# Minibinder mutations against a Myxococcia inorganic diphosphatase

A phenylalanine set between two prolines marks this site on the inorganic diphosphatase from Myxococcia. Beside its loop lie strand residues and a helical surface mixing arginines with aliphatic side chains. All structures here are computed, and designs are judged by their predicted interfaces, not by measured affinities.

Target sequence: MRDVGALPRSGWAGGDRVRAPRMSEETASVIIDVPRGGFVKRNDDGSIDFVSPFPSPFNYGHVPGTVADDGQALDAVVLGPRLPRGARATVIVRATIGFVDAGASDPKRICSDRPLDVRDRRRVEGFFRRYAVVKRLINRVRGEQGPTRYLGWL

Starting binder: EDFLRMLLSGEGALEDLAAAARFFYERVIDVLEDPGVSDEEFERRLLEAGEEAFRLYERRARARQ

Each design mutates the parent, meaning the best binder so far, and is compared with it.

## F42E

Problem: What follows when glutamate replaces Phe42 in the binder's third helix?

Solution: F42E is a poorer predicted binder. Neither it nor the starting design can be placed reliably on the target, so contacts cannot explain the difference.

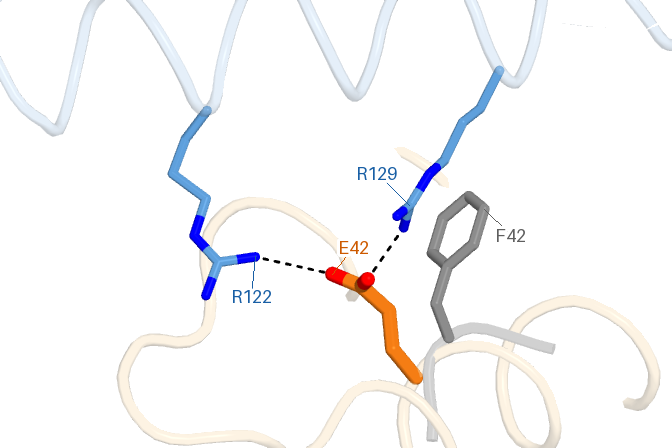
F42E near target Arg122 and Arg129, with the parent laid onto the new pose, the old side chain gray, the new one orange and target residues blue. Dashes in these pictures mark polar contacts in a single prediction; the text counts only contacts that most of the models share.

## F24H/V31A

Problem: How does the binder fare with histidine at 24 and alanine at 31, both in helix 2?

Solution: F24H/V31A is a far better predicted binder and becomes the parent. The complex is now confidently modelled: His24 grazes target Pro53, and the Ala31 backbone hydrogen-bonds to target Arg130. Reducing hydrophobic bulk may let the helix settle into place, but neither mutation can be credited alone.

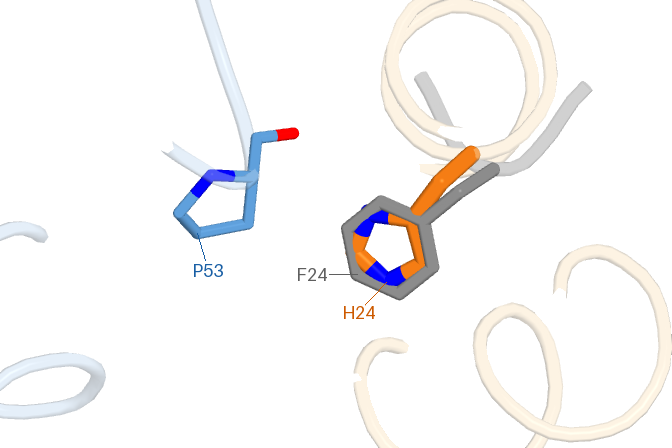
F24H beside target Pro53.

## E43F

Problem: What does exchanging binder Glu43 in helix 3 for phenylalanine do?

Solution: E43F gives a far poorer predicted binder. Glu43 lies against target Val133 and Leu137 and forms a salt bridge with Arg140, whereas the mutant has no dependable placement. The ring cannot pair with a charge and may be too bulky.

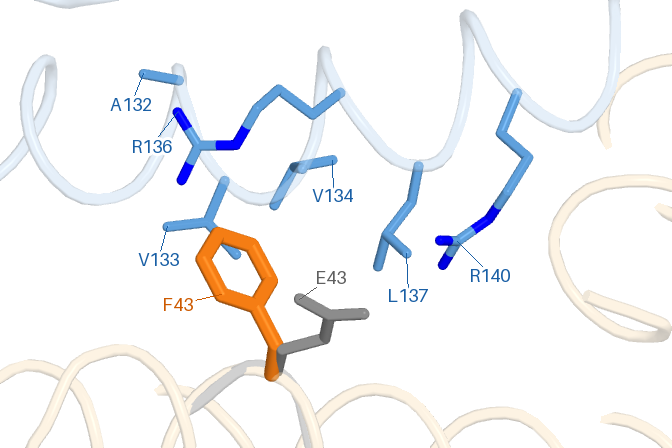
E43F laid onto the parent's pose, near target Val133, Leu137 and Arg140.

## L7Q/R22M

Problem: What if glutamine replaces binder Leu7 in helix 1 and methionine replaces Arg22 in helix 2?

Solution: The result is a poorer predicted binder. Leu7 shares a backbone hydrogen bond with target Val51 and nestles against Val51 and Pro53, while Arg22 brushes target Phe39. Neither replacement holds a consistent contact. Losing leucine's nonpolar packing is a plausible cause, though the mutations are not separated.

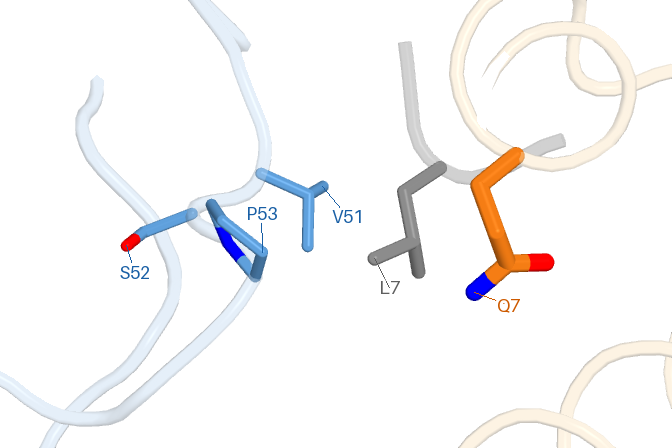
L7Q with target Val51, Ser52 and Pro53.

## F42Q

Problem: How does glutamine compare with the binder's Phe42?

Solution: F42Q is a much poorer predicted binder. The parent's ring rests on target Arg130 and Val133, and with glutamine the binding mode becomes uncertain. A polar amide probably suits valine and arginine's hydrocarbon stem less well.

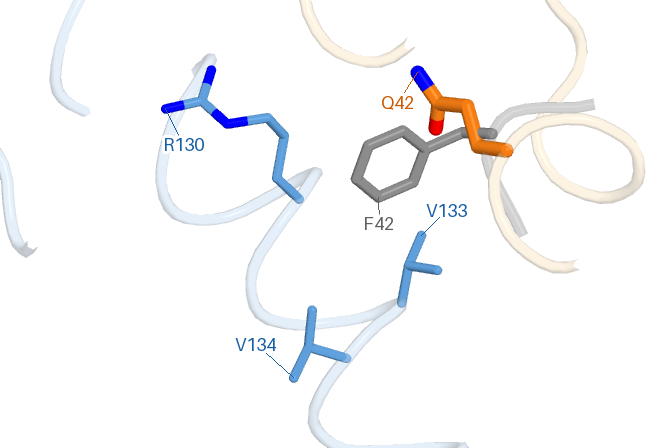
F42Q with target Arg130, Val133 and Val134.

## F42N

Problem: What about asparagine at the same position?

Solution: F42N, too, is a far poorer predicted binder. No reliable arrangement replaces the ring's packing against target Arg130 and Val133. All three polar substitutions fit a preference for hydrophobic bulk here.

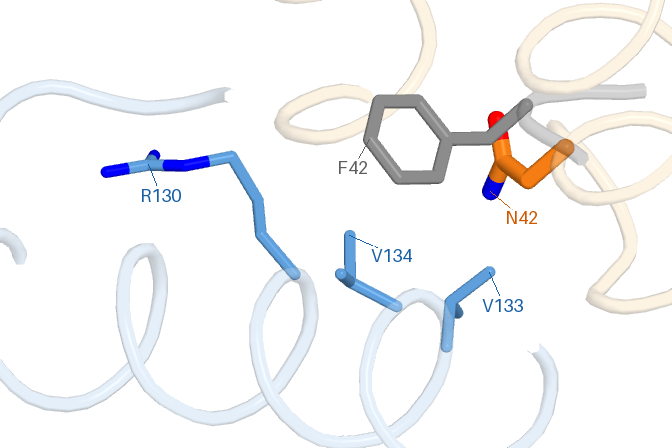
F42N beside target Arg130, Val133 and Val134.

## E43D

Problem: What happens when binder Glu43 becomes aspartate?

Solution: E43D makes a far poorer predicted binder. The charge remains, yet the design no longer docks convincingly. Together with E43F, this suggests that this parent needs both acidity and length to lie across target Val133 and Leu137 and reach Arg140.

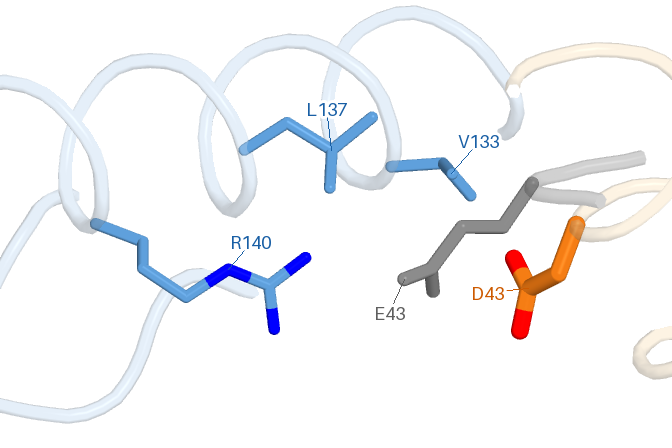
E43D laid onto the parent's pose, with target Val133, Leu137 and Arg140.

## Y25A

Problem: What is the effect of alanine at binder Tyr25 in helix 2?

Solution: Y25A is a poorer predicted binder. Alanine still touches target Phe39, Phe54 and Pro55, but elsewhere binder Pro35 loses its backbone hydrogen bond to target Arg129, Asp39 its salt bridge to target Arg130, and Leu47 its contact with target Leu137. The smaller side chain may let the whole binder shift.

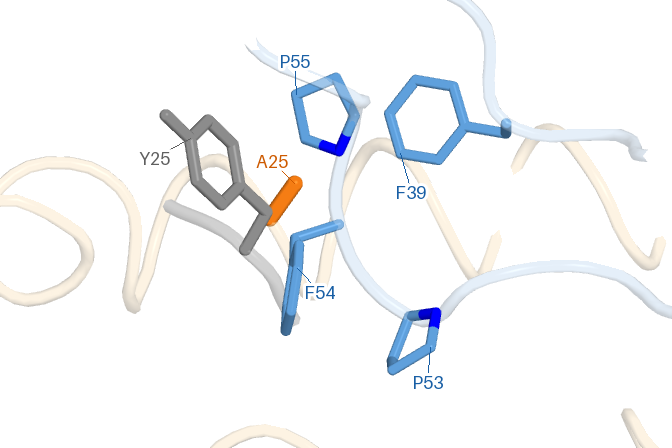
Y25A with target Phe39, Phe54 and Pro55.

## D39E

Problem: How does glutamate fare in place of binder Asp39 in helix 3?

Solution: D39E yields a far poorer predicted binder. Aspartate pairs with target Arg129 and Arg130; glutamate keeps the contact with target Val133 but pairs with Arg136 instead. Backbone hydrogen bonds from binder Pro35 and Val37 to target Arg129 also vanish. The extra methylene seems to carry the charge away from this network.

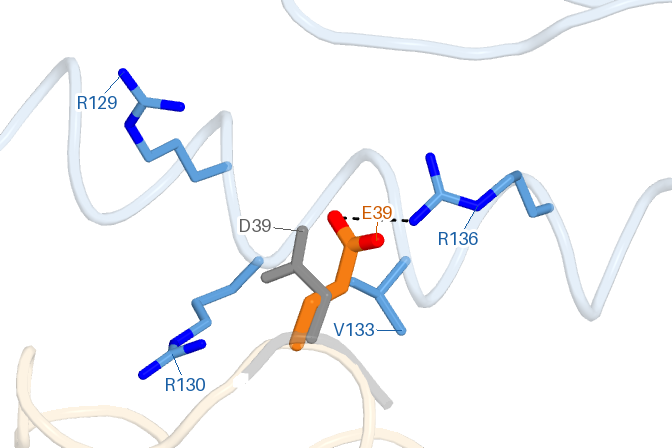
D39E among target Arg129, Arg130, Val133 and Arg136.

## L7I

Problem: What changes when binder Leu7 becomes its isomer, isoleucine?

Solution: L7I is a poorer predicted binder. Isoleucine still meets target Val51, but loses the backbone hydrogen bond to it and the contact with Pro53. Branching next to the backbone may hinder a close approach.

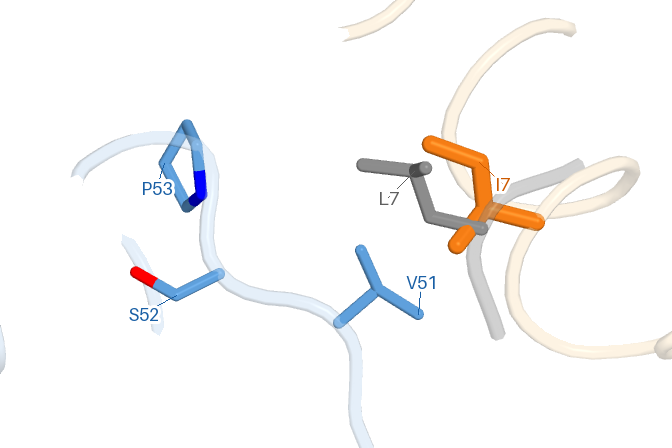
L7I beside target Val51, Ser52 and Pro53.

## D39R

Problem: What does arginine do in place of binder Asp39?

Solution: With D39R, the design is a far poorer predicted binder. Its position on the target becomes uncertain. A positive charge where aspartate paired with target Arg129 and Arg130 probably turns attraction into repulsion.

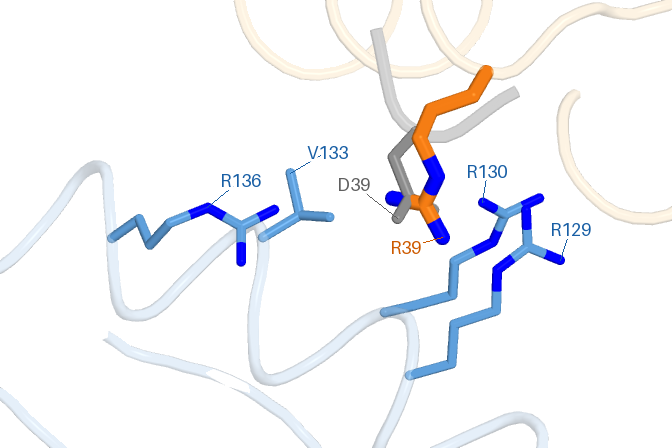
D39R laid onto the parent's pose, near target Arg129, Arg130 and Arg136.

## L8D/Y25V

Problem: How do aspartate at binder position 8, in helix 1, and valine at 25 perform together?

Solution: They give a much poorer predicted binder. In the parent, Leu8 contacts target Ile138 and Arg142, and Tyr25 covers target Phe39, Phe54 and Pro55. The mutant cannot be placed with confidence. Burying a charge, removing the ring, or both could be responsible.

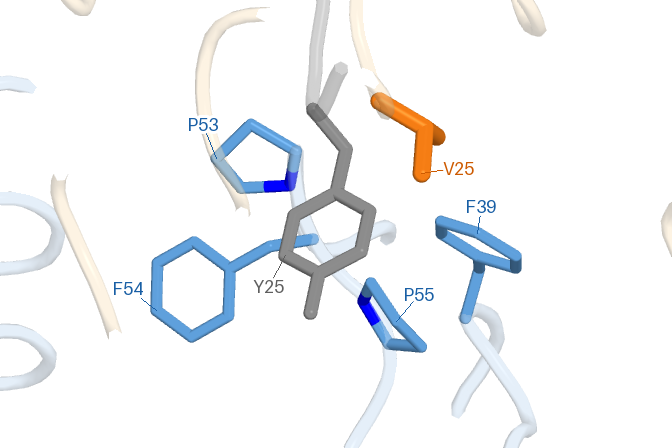
Y25V with target Phe39, Phe54 and Pro55.

## L46S

Problem: What if serine replaces binder Leu46 in helix 3?

Solution: L46S is a far poorer predicted binder. Leucine leans on target Leu137, while the serine design finds no trustworthy fit. A small polar group likely leaves a gap in hydrophobic packing and may also destabilize the helix.

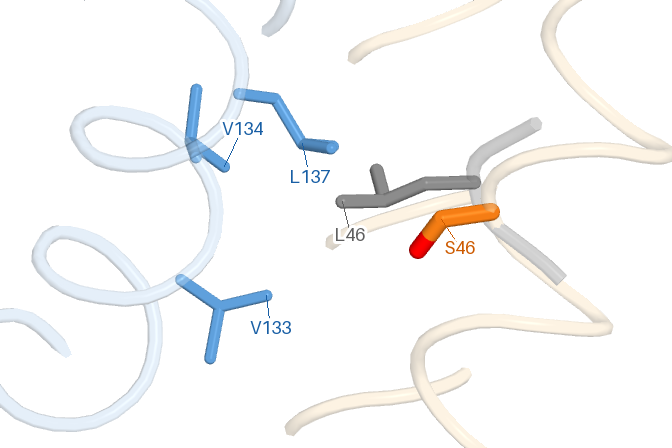
L46S laid onto the parent's pose, with target Val133, Val134 and Leu137.

## L17K

Problem: How does lysine compare with binder Leu17 in helix 2?

Solution: L17K is a better predicted binder and is carried forward with F24H/V31A. Like leucine, lysine contacts target Val51, presumably through its carbon chain while the amine stays solvated. Binder Asp39 gains packing against target Arg129, and Phe42 against target Val134, suggesting a small adjustment across the interface.

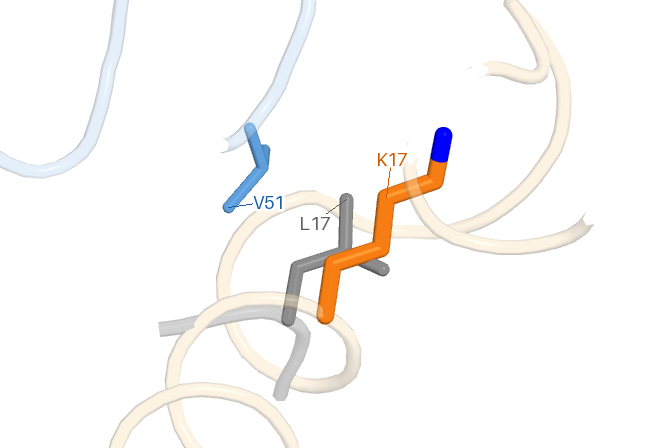
L17K beside target Val51.

## L7V/L46M

Problem: What comes of valine at binder position 7 together with methionine at 46?

Solution: This pair makes a far poorer predicted binder. Val7 touches target Val51 but lacks leucine's backbone hydrogen bond and Pro53 contact. Met46 keeps this parent's contact with target Val134 and adds Pro53, while binder Leu14 loses target Ile48. The resemblance to L7I points to branching at position 7, but methionine may contribute.

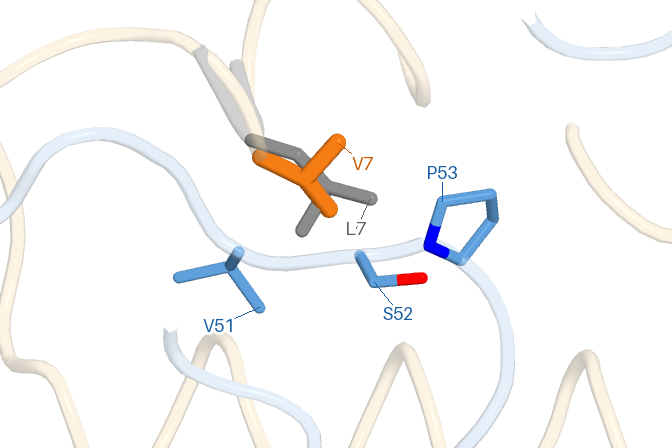
L7V with target Val51, Ser52 and Pro53.

## L8N/Y25F

Problem: What happens with asparagine at binder position 8 and phenylalanine at 25?

Solution: L8N/Y25F is a poorer predicted binder. Asn8 contacts and hydrogen-bonds to target Arg142 and the Val51 backbone, but gives up leucine's packing against Ile138 and Val141. Phe25 retains target Phe54 and Pro55 but loses Phe39. Target Val51 also loses its hydrogen bond with binder Leu7 and its contact with Lys17. The new hydrogen bonds apparently do not repay these combined losses.

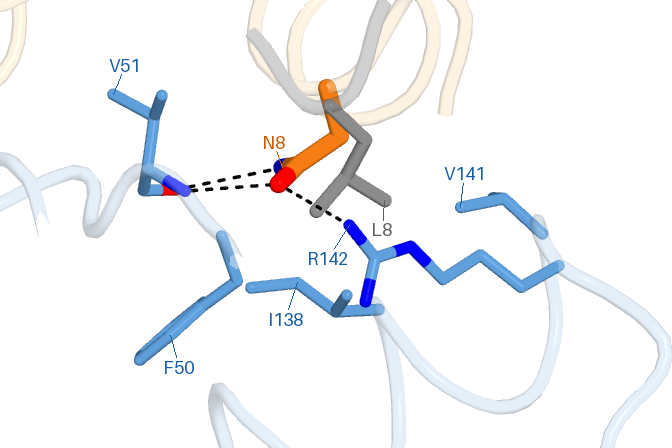
L8N among target Val51, Ile138, Val141 and Arg142.

## Y25W

Problem: How does tryptophan fare at binder position 25?

Solution: Y25W produces a poorer predicted binder. Like tyrosine, it meets target Phe39, Phe54 and Pro55, and binder Leu46 even gains target Leu137. The contacts do not explain the decline.

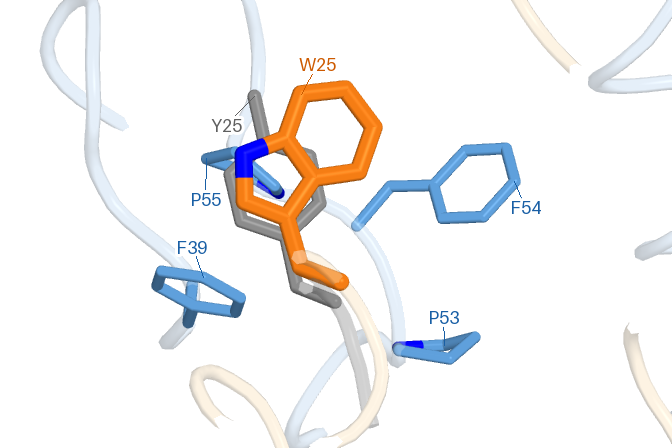
Y25W beside target Phe39, Phe54 and Pro55.

## L47F

Problem: What follows when binder Leu47 in helix 3 becomes phenylalanine?

Solution: The L47F design is a poorer predicted binder. Both side chains reach target Leu137, but binder Asp39 loses packing against target Arg129, and Glu43 against target Val133. The larger ring may nudge the helix away.

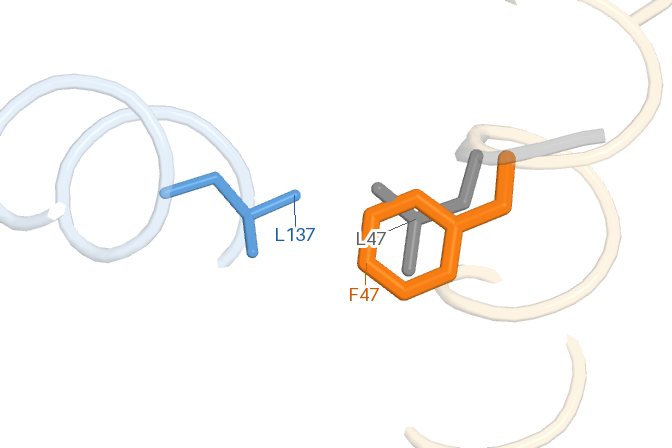
L47F beside target Leu137.

## A18L

Problem: What does leucine do in place of binder Ala18 in helix 2?

Solution: A18L is a better predicted binder and is kept. Alanine makes no lasting target contact, whereas leucine reaches target Phe39. The longer nonpolar side chain probably covers more of that aromatic surface.

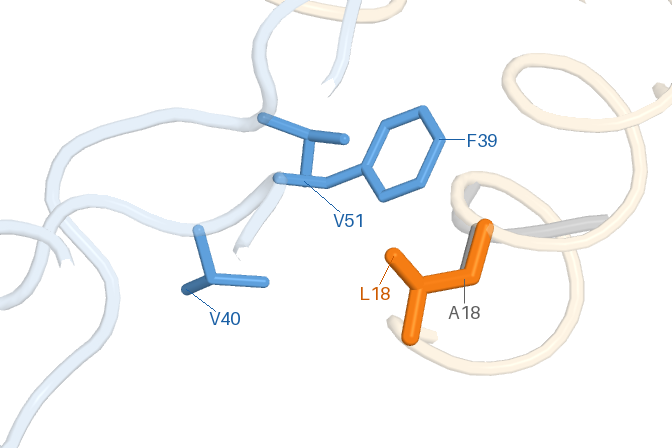
A18L with target Phe39, Val40 and Val51.

## What the target wants from a binder

The best design combines L17K/A18L/F24H/V31A and is a far better predicted binder than the start, with a confidently modelled interface.

Final binder: EDFLRMLLSGEGALEDKLAAARFHYERVIDALEDPGVSDEEFERRLLEAGEEAFRLYERRARARQ

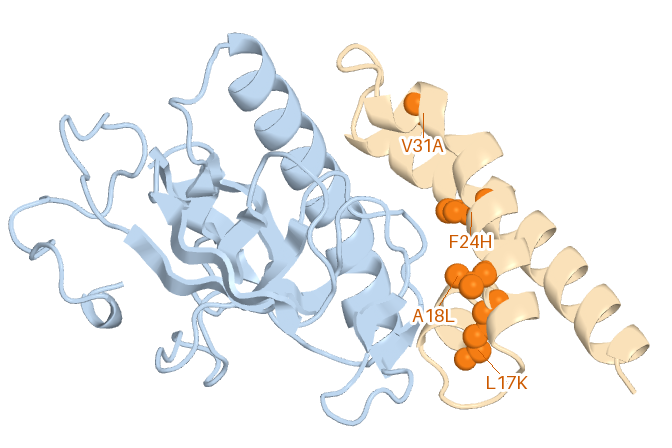
The final complex, with the target pale blue, the binder pale orange and side chains that differ from the start as orange spheres.

On binder helix 1, the predictions favor Leu7 against target Val51 and Pro53, with its backbone hydrogen bond intact, and Leu8 against target Phe50, Ile138, Val141 and Arg142, although position 8 is only changed in pairs. On helix 2, they favor Tyr25 over target Phe39, Phe54 and Pro55, Leu18 beside target Phe39, Lys17 at target Val51, and the His24/Ala31 combination.

On helix 3, they favor a short acid at 39, facing target Arg129 and Arg130, which also hydrogen-bond to the preceding binder loop. Hydrophobic binder residues Phe42, Leu46 and Leu47 cover target Val133, Val134 and Leu137. Glutamate is preferred at 43, though in the final model it only packs, and binder Glu1 supplies the salt bridge to target Arg140.

The predictions disfavor polar residues at 42, serine at 46, a longer or positive side chain at 39, aspartate at 43, branching near the backbone at 7, phenylalanine at 43 or 47, and alanine or tryptophan at 25. Matching charge or hydrophobicity appears insufficient here unless length and shape match too.